# An antibody Fv against a DUF4258 domain-containing protein

The starting design is an antibody Fv, a pair of heavy and light variable domains, with no reliably modelled position on its target, a DUF4258 domain-containing protein from Candidatus Gottesmanbacteria. All structures and binding outcomes here are computed, not measured.

Target sequence: MRLVFSDHAKRRMNERKISKILVKGVVEAFDYKFLDVLTKHIVFVKSMMFRREKRYIAVSVDEREEEYIVVSVHPIRDRDFSSRIESGRWI

Starting design: VH: QVQLQQSGGGSVKPGGSLKLSCSASGFTVSNKMMSWVRQTPEKRLEWVASMYVLSSSKYPDTVKGRFTISRDTVKNIVYLQMSSLRSEDTAMYYCVRYLPGGSYWGQGTTVTVSS VL: DVLLTQTPLSLPVSLGEQASISCRSSQSLVDDDGITKLEWYLQKPGQSPKLLIYKVSNRASGVPDRFSGSGSGTDFTLKISRVEAEDLGIYYCFQDLSNPDTFGGGTKLEIK

A model of the two together, with the target as the first chain:
């Protein structure tokens, strides 16, 4: 599946110094995959070292026929990750 | 109604170990975020452990490698195993269930580490 | 680590007066989604801490409307419009933007 980056995602990745290689790694070797029931995006989550700390990195994509459109990339705090699951937002 | 009932505290010499228990009622601890927070004699609050929905756990550097959070989903108990205890670990330890817009705290368990 | 500095450390008030408590963060508490990760807790004498305010200004369930939170970025304020005896205790701000999660040093609200 080809990755295409939205302008919003590119801007946030540049601000956060998140590479496309890191994003590809999350999508290809994710620990968890969810459906976000509010946005209908697919969310890939991987635990990895980020800025000297083990963090969950969440990559949200909009699925097209031949590609994923990356719509957001961010580290997610463990408390927020738990909240997304407990509320049923991410299934 | 949600309740967190704690036990297992006490006095121990430096280098010793203790295991704190937190018995939950009104919800199941499986697939829930659970935490431990301590309050020092100076009344400072410090986070010391969390176990998350998918059973991963995190600790601050001050206790990492010495403290372990765990749970028994059959008995519905959350534990804090403490080892290599130091005098600075002397505190009231609280078991905490965080919720969006709310929290439930146990009654607290005193741990004293002194010669 | 994120340092939260509370002022004052002790706040004597008369019942019925307004109280105002400050919390300053060493860095912005706004996350990637624009959510500010600042909470306020009250610990009454002999009790466990209880959540008062989350996301800067949202009252937790059962919290009277005389409690209000405000602020942005790094500077936050908790106000009590008319102090009652049940409001006495130690107030803590808290952040969960960055690990480790940290609390402020506390502000003791007490009667003059």
């Amino acid at each position: 599946m080809r990755l295409v980056f939205s302008d919003h995602a590119k801007r946030r990745m540049n601000e956060r110094k998140i590479s496309k290689i890191l994003v590809k790694g999350v999508v290809e070797a994710f620990d968890y995959k969810f459906l976000d029931v509010l946005t209908k995006h697919i969310v890939f989550v991987k635990s990895m070292m980020f800025r000297r700390e083990k963090r969950y990195i969440a990559v949200s994509v909009d699925e097209r026929e031949e590609e994923y459109i990356v719509v957001s990339v961010h580290p997610i705090r463990d408390r927020d990750f738990s909240s997304r699951i407990e509320s049923g937002r991410w299934i | 109604q949600v309740q967190l009932q704690q036990s297992g505290g006490g006095s121990v010499k430096p280098g010793g170990s203790l295991k704190l228990s937190c018995s939950a009622s009104g919800f199941t601890v499986s697939n829930k975020m659970m935490s431990w927070v301590r309050q020092t004699p100076e009344k400072r609050l410090e986070w010391v452990a969390s176990m998350y929905v998918l059973s991963s756990s995190k600790y601050p550097d001050t206790v990492k490698g010495r403290f372990t959070i765990s749970r028994d989903t059959v008995k519905n108990i959350v534990y804090l195993q403490m080892s290599s205890l130091r005098s600075e670990d002397t505190a009231m330890y609280y078991c905490v269930r965080y919720l969006p817009g709310g929290s439930y705290w146990g009654q607290g368990t005193t741990v004293t580490v002194s010669s | 680590d994120v340092l939260l500095t509370q002022t004052p450390l002790s706040l004597p008030v008369s019942l019925g007066e307004q109280a105002s408590i400050s919390c300053r963060s060493s860095q912005s508490l706004v996350d990637d989604d624009g959510i500010t990760k600042l909470e306020w807790y009250l610990q009454k004498p002999g009790q466990s801490p209880k959540l008062l305010i989350y996301k800067v200004s949202n009252r937790a369930s059962g919290v009277p409307d005389r409690f209000s939170g405000s602020g942005s970025g790094t500077d936050f304020t908790l106000k009590i419009s008319r102090v009652e005896a049940e409001d006495l205790g130690i107030y803590y701000c808290f952040q969960d933007l960055s690990n480790p999660d940290t609390f402020g040093g506390g502000t003791k609200l007490e009667i003059k």

Numbering runs sequentially along each chain rather than by an antibody scheme. Binder residues are labelled heavy or light, and all others belong to the target. Each mutant is made from, and compared with, the best design so far, called the template.

## CDR-L1, CDR-H2 and their neighbours

The first replacement is light aspartate 31 to isoleucine, in CDR-L1, where no contacts can be assigned. Under this replacement, predicted affinity moves downward. The mutant also lacks a reliable pose, so there is no structural explanation, and the template stands.

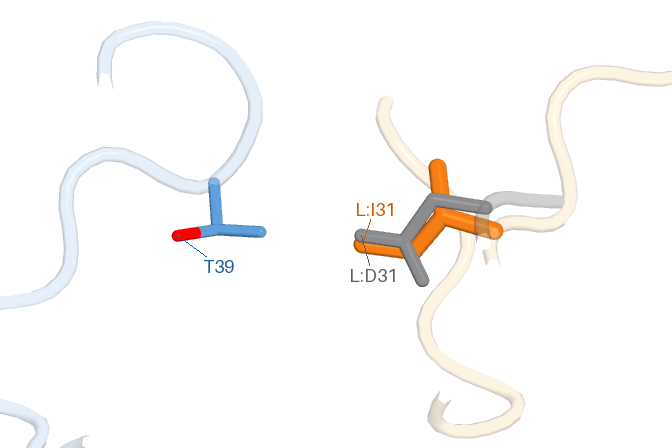
Light aspartate 31 to isoleucine near target Thr39, with the old binder overlaid on the new pose, the old side chain gray, the new one orange and target residues blue. Throughout, dashed lines are the polar contacts of just the one model drawn; the text counts only contacts that most of the models share.

The next mutant combines heavy tyrosine 52 to asparagine, in CDR-H2, with light leucine 97 to aspartate, in CDR-L3, again without known contacts. The pair is favorable for predicted binding and becomes the template. A defined pose emerges, in which heavy Asn52 hydrogen-bonds to Tyr56 and Asp78 and light Asp97 makes a backbone hydrogen bond with Arg77. These polar links may anchor the Fv, although the comparison cannot apportion credit.

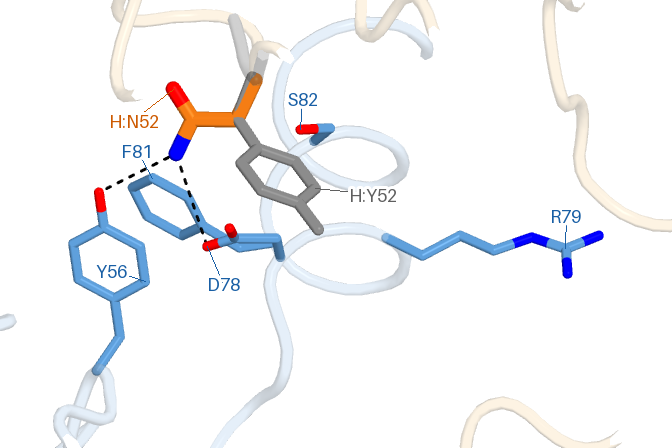
Heavy tyrosine 52 to asparagine, with target Tyr56, Asp78, Arg79, Phe81 and Ser82.

Heavy leucine 54 to alanine is then paired with light aspartate 96 to lysine. The leucine rests against Tyr32 and Phe81, and the aspartate forms a salt bridge with Arg79. In the model, this mutant performs worse than the template and is set aside. The pose becomes uncertain again, perhaps through lost packing, a positive charge facing arginine, or both.

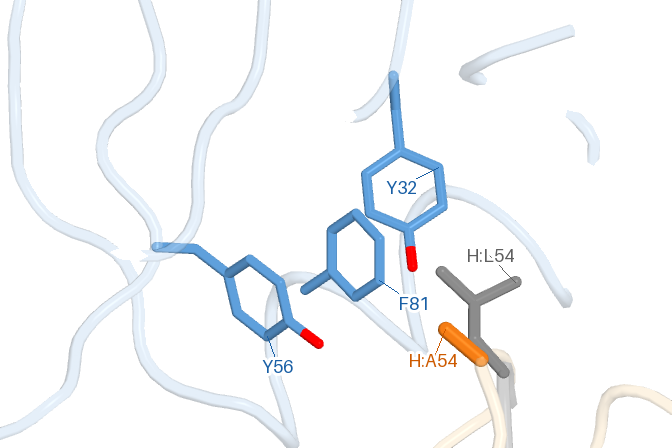
Heavy leucine 54 to alanine, with target Tyr32, Tyr56 and Phe81.

Heavy valine 53 to isoleucine comes with light lysine 37 to tyrosine. The valine lies against Phe81, Ser82, Ile85 and Glu86, while the lysine pairs with Asp80. With both introduced, predicted binding holds steady, and the template is unchanged. Heavy Ile53 touches only Ser82 and Ile85, while light Tyr37 packs against Arg77 and hydrogen-bonds to Asp80. Gains and losses may roughly cancel.

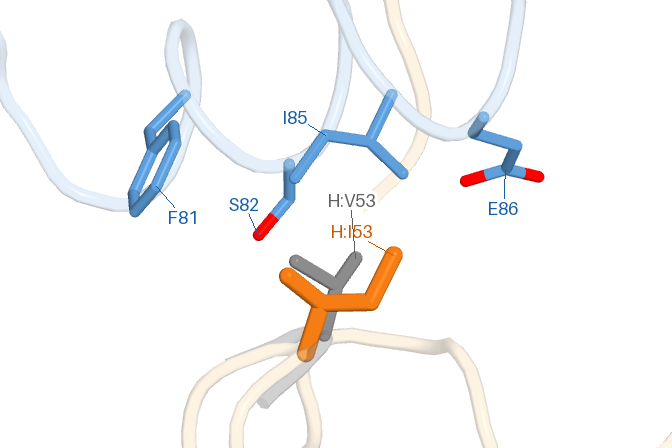
Heavy valine 53 to isoleucine, with target Phe81, Ser82, Ile85 and Glu86.

Light aspartate 32 to proline alters a residue that bridges to Arg51 and Arg55, touches Pro75 and shares a backbone hydrogen bond with Arg16. In a word, the prediction is neutral, and the template stays. Proline keeps the Arg16 bond and packs against Phe50 and Pro75. This packing, with a new bridge from light Asp31 to Arg55, may offset the lost charge.

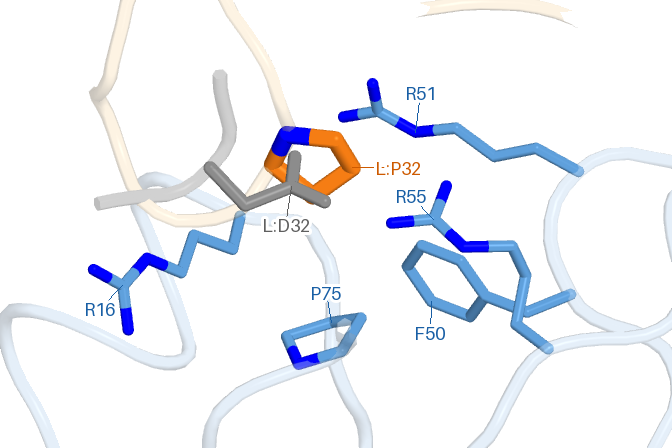
Light aspartate 32 to proline, with target Arg16, Phe50, Arg51, Arg55 and Pro75.

## The surface around Arg77 and Arg79

Light asparagine 99 to aspartate changes a CDR-L3 residue that only grazes Glu53 and Arg77. The mutant is predicted to be affinity-enhancing and becomes the template. Light Asp99 forms a salt bridge with Arg77, as do light Asp96 and light Asp101, and makes a backbone hydrogen bond with Glu53. Attraction to the arginine apparently outweighs repulsion from the glutamate.

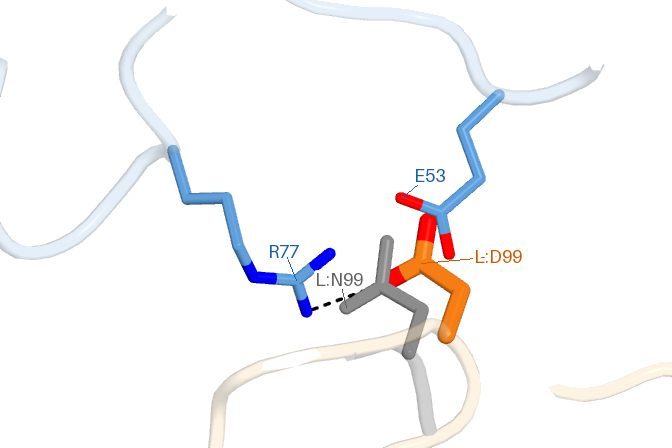
Light asparagine 99 to aspartate, with target Glu53 and Arg77.

Light aspartate 101 to threonine acts on one of these Arg77 partners. Under this replacement, computed affinity moves upward, and the threonine is carried forward. It scarcely reaches Arg77, so the contacts do not explain the gain. Possibly the loop holds more negative charge than the arginine can balance.

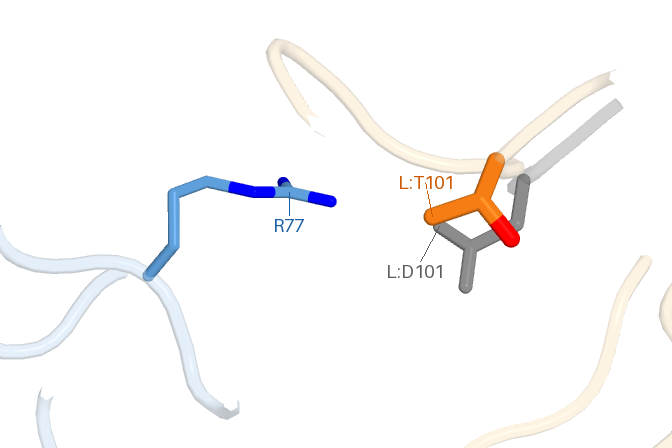
Light aspartate 101 to threonine, with target Arg77.

Light aspartate 96 to tyrosine concerns a residue that bridges to both Arg77 and Arg79 and has a backbone hydrogen bond with the former. The replacement is strongly unfavorable for predicted binding and is dropped. Tyrosine merely rests against Arg79, and light Asp99 loses its own bridge to Arg77. A carboxylate seems important here, consistent with the earlier mutant containing lysine.

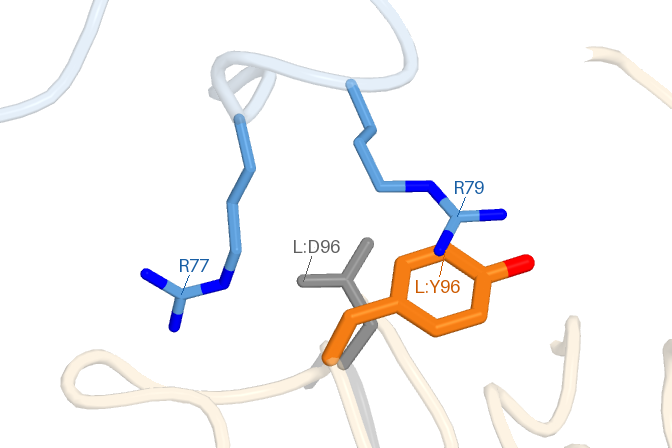
Light aspartate 96 to tyrosine, with target Arg77 and Arg79.

Light glutamate 39 to lysine reverses the charge of a CDR-L1 residue paired with Arg79. The mutant is predicted to perform far worse than the template, which is retained. Lysine places a positive charge beside the arginine, probably turning attraction into repulsion, and the bridges from light Asp32 and light Asp33 to Arg51 and Arg16 also disappear.

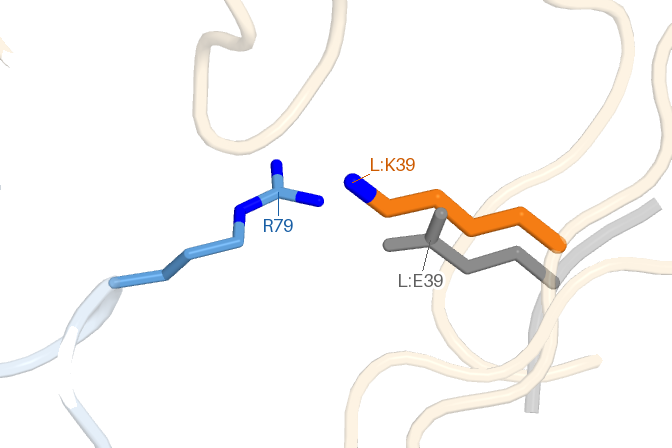
Light glutamate 39 to lysine, with target Arg79.

Heavy tyrosine 98 to valine, in CDR-H3, is combined with light aspartate 99 to glutamate. The tyrosine lies against Arg79, and the aspartate links to Arg77 and Glu53. Introducing both gives much looser modelled binding, so neither is kept. Heavy Val98 still touches Arg79, but light Glu99 loses the Arg77 bridge and sits near the acidic Glu53 and Asp78. The longer side chain may misplace its charge, though losing the aromatic ring could also contribute.

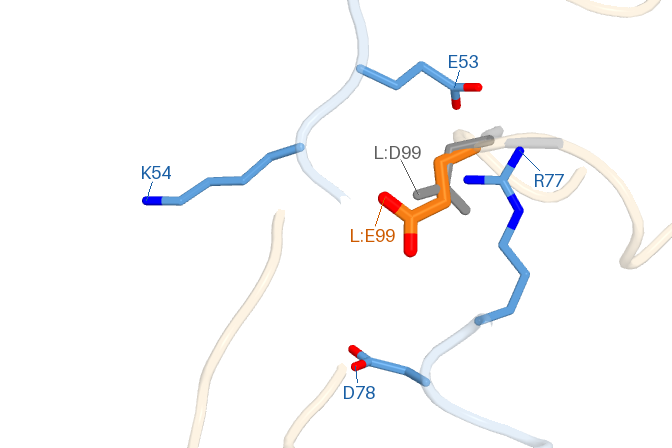
Light aspartate 99 to glutamate, with target Glu53, Lys54, Arg77 and Asp78.

## CDR-H2 and the surrounding loops

Heavy asparagine 52 to tyrosine restores the starting residue at a position that hydrogen-bonds to Tyr56 and Asp78. The predicted result is, in a word, worse, and asparagine stays. Tyrosine packs against Asp78 and Arg79 without either hydrogen bond, and the pose shifts. This single replacement suggests that a compact polar side chain suits the site.

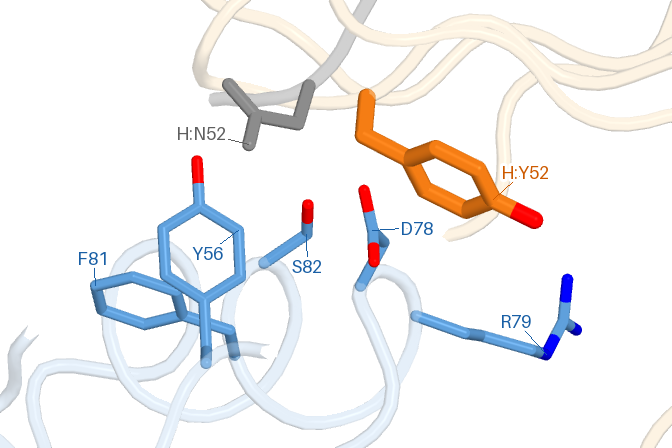
Heavy asparagine 52 to tyrosine, with target Tyr56, Asp78, Arg79, Phe81 and Ser82.

Light aspartate 32 to proline is revisited on the present template, where the aspartate contacts Arg16 and Pro75 and bridges to Arg51. The model classes it as affinity-preserving, and it is not adopted. Proline keeps the packing and the backbone hydrogen bond with Arg16, so the salt bridge appears dispensable.

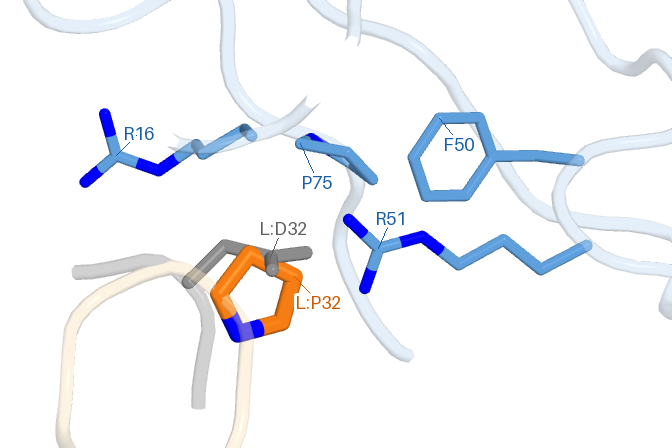
Light aspartate 32 to proline, with target Arg16, Phe50, Arg51 and Pro75.

Heavy leucine 54 to aspartate accompanies heavy serine 56 to isoleucine. The leucine contacts Tyr32, Phe81 and Ile85, whereas the serine only brushes Tyr56. Under the pair, predicted affinity moves upward, giving a new template. Heavy Asp54 packs against and hydrogen-bonds to Tyr32 and Tyr56, and heavy Ile56 meets Lys54. Tyrosines offer polar hydroxyls as well as rings, which may suit the aspartate, but neither replacement is tested alone.

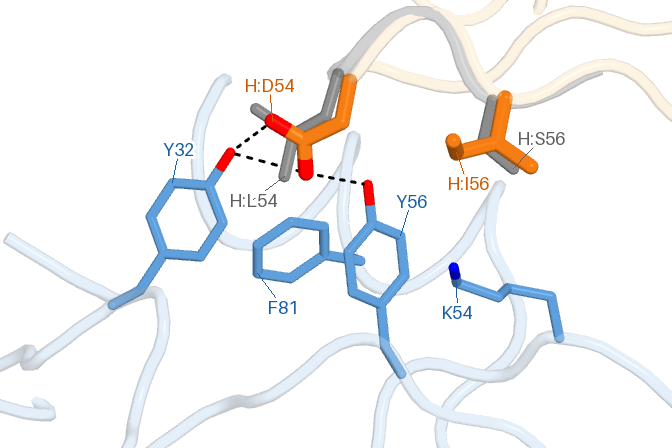
Heavy leucine 54 to aspartate and heavy serine 56 to isoleucine, with target Tyr32, Lys54, Tyr56 and Phe81 and the old binder overlaid on the new pose.

Heavy aspartate 54 to phenylalanine is joined by light aspartate 99 to tyrosine. The former aspartate bonds to Tyr32 and Tyr56, the latter to Arg77. The combination is highly unfavorable for computed binding and is discarded. Heavy Phe54 settles among Tyr32, Phe34, Phe81 and Ile85, light Tyr99 hydrogen-bonds to Asp78, and heavy Asn52 loses hold of Asp78. The new contacts apparently cannot replace the polar network, although the two effects are inseparable.

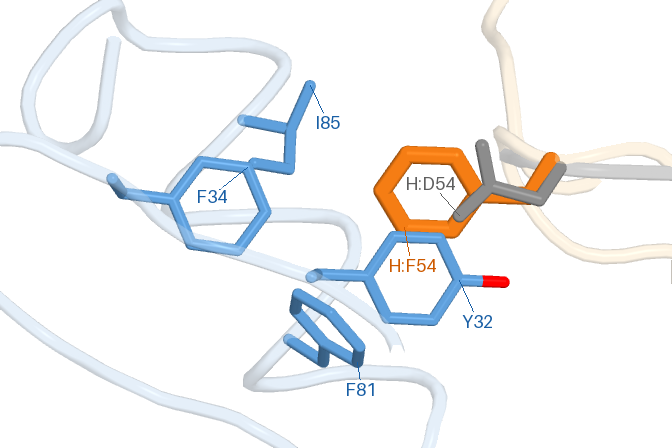
Heavy aspartate 54 to phenylalanine, with target Tyr32, Phe34, Phe81 and Ile85 and the old binder overlaid on the new pose.

Heavy methionine 33 to phenylalanine, in CDR-H1, is paired with light aspartate 33 to glutamate, in CDR-L1. The methionine lies against Asp78 and Arg79, and the aspartate hydrogen-bonds to His74. The mutant is predicted to outperform the template, and both replacements are kept. Heavy Phe33 covers the same residues, while light Glu33 keeps the hydrogen bond, packs against His74 and gains a salt bridge with Arg84. Either the flat ring or the longer acid could be responsible.

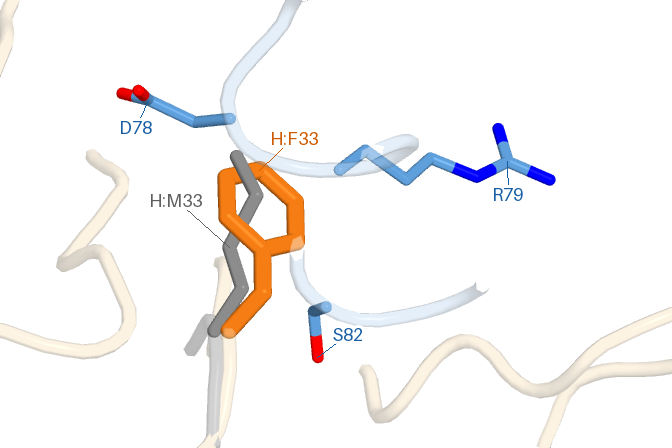
Heavy methionine 33 to phenylalanine, with target Asp78, Arg79 and Ser82.

## The interface as a whole

This last mutant is the best overall, with a confidently modelled interface and far better predicted binding than the start. It carries heavy Phe33, Asn52, Asp54 and Ile56, and light Glu33, Asp97, Asp99 and Thr101.

Final design: VH: QVQLQQSGGGSVKPGGSLKLSCSASGFTVSNKFMSWVRQTPEKRLEWVASMNVDSISKYPDTVKGRFTISRDTVKNIVYLQMSSLRSEDTAMYYCVRYLPGGSYWGQGTTVTVSS VL: DVLLTQTPLSLPVSLGEQASISCRSSQSLVDDEGITKLEWYLQKPGQSPKLLIYKVSNRASGVPDRFSGSGSGTDFTLKISRVEAEDLGIYYCFQDDSDPTTFGGGTKLEIK

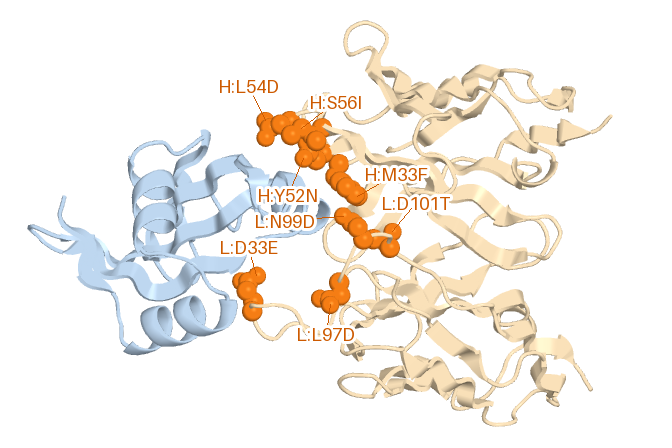
The final complex, with the target pale blue, the binder pale orange and side chains that differ from the start as orange spheres.

The predictions favor well-placed acids facing Arg77, in a loop, and Arg79, in the adjoining helix. Light Asp96, Glu39 and Asp99 have the clearest support, each from a single replacement. Beside Tyr56 and Asp78 they favor a small hydrogen-bonding residue, heavy Asn52. Heavy Asp54 with Ile56, and heavy Phe33 with light Glu33, are supported only as pairs. Heavy Tyr98, Val53 and Pro100 supply packing along the helix, and light position 32 tolerates either aspartate or proline.

The predictions disfavor a positive charge facing Arg79 and tyrosine at light 96 or heavy 52. Mutants with a longer side chain than aspartate at light 99 also fare badly, though each carries a second replacement. More acid is not always preferred, since threonine is favored over aspartate at light 101.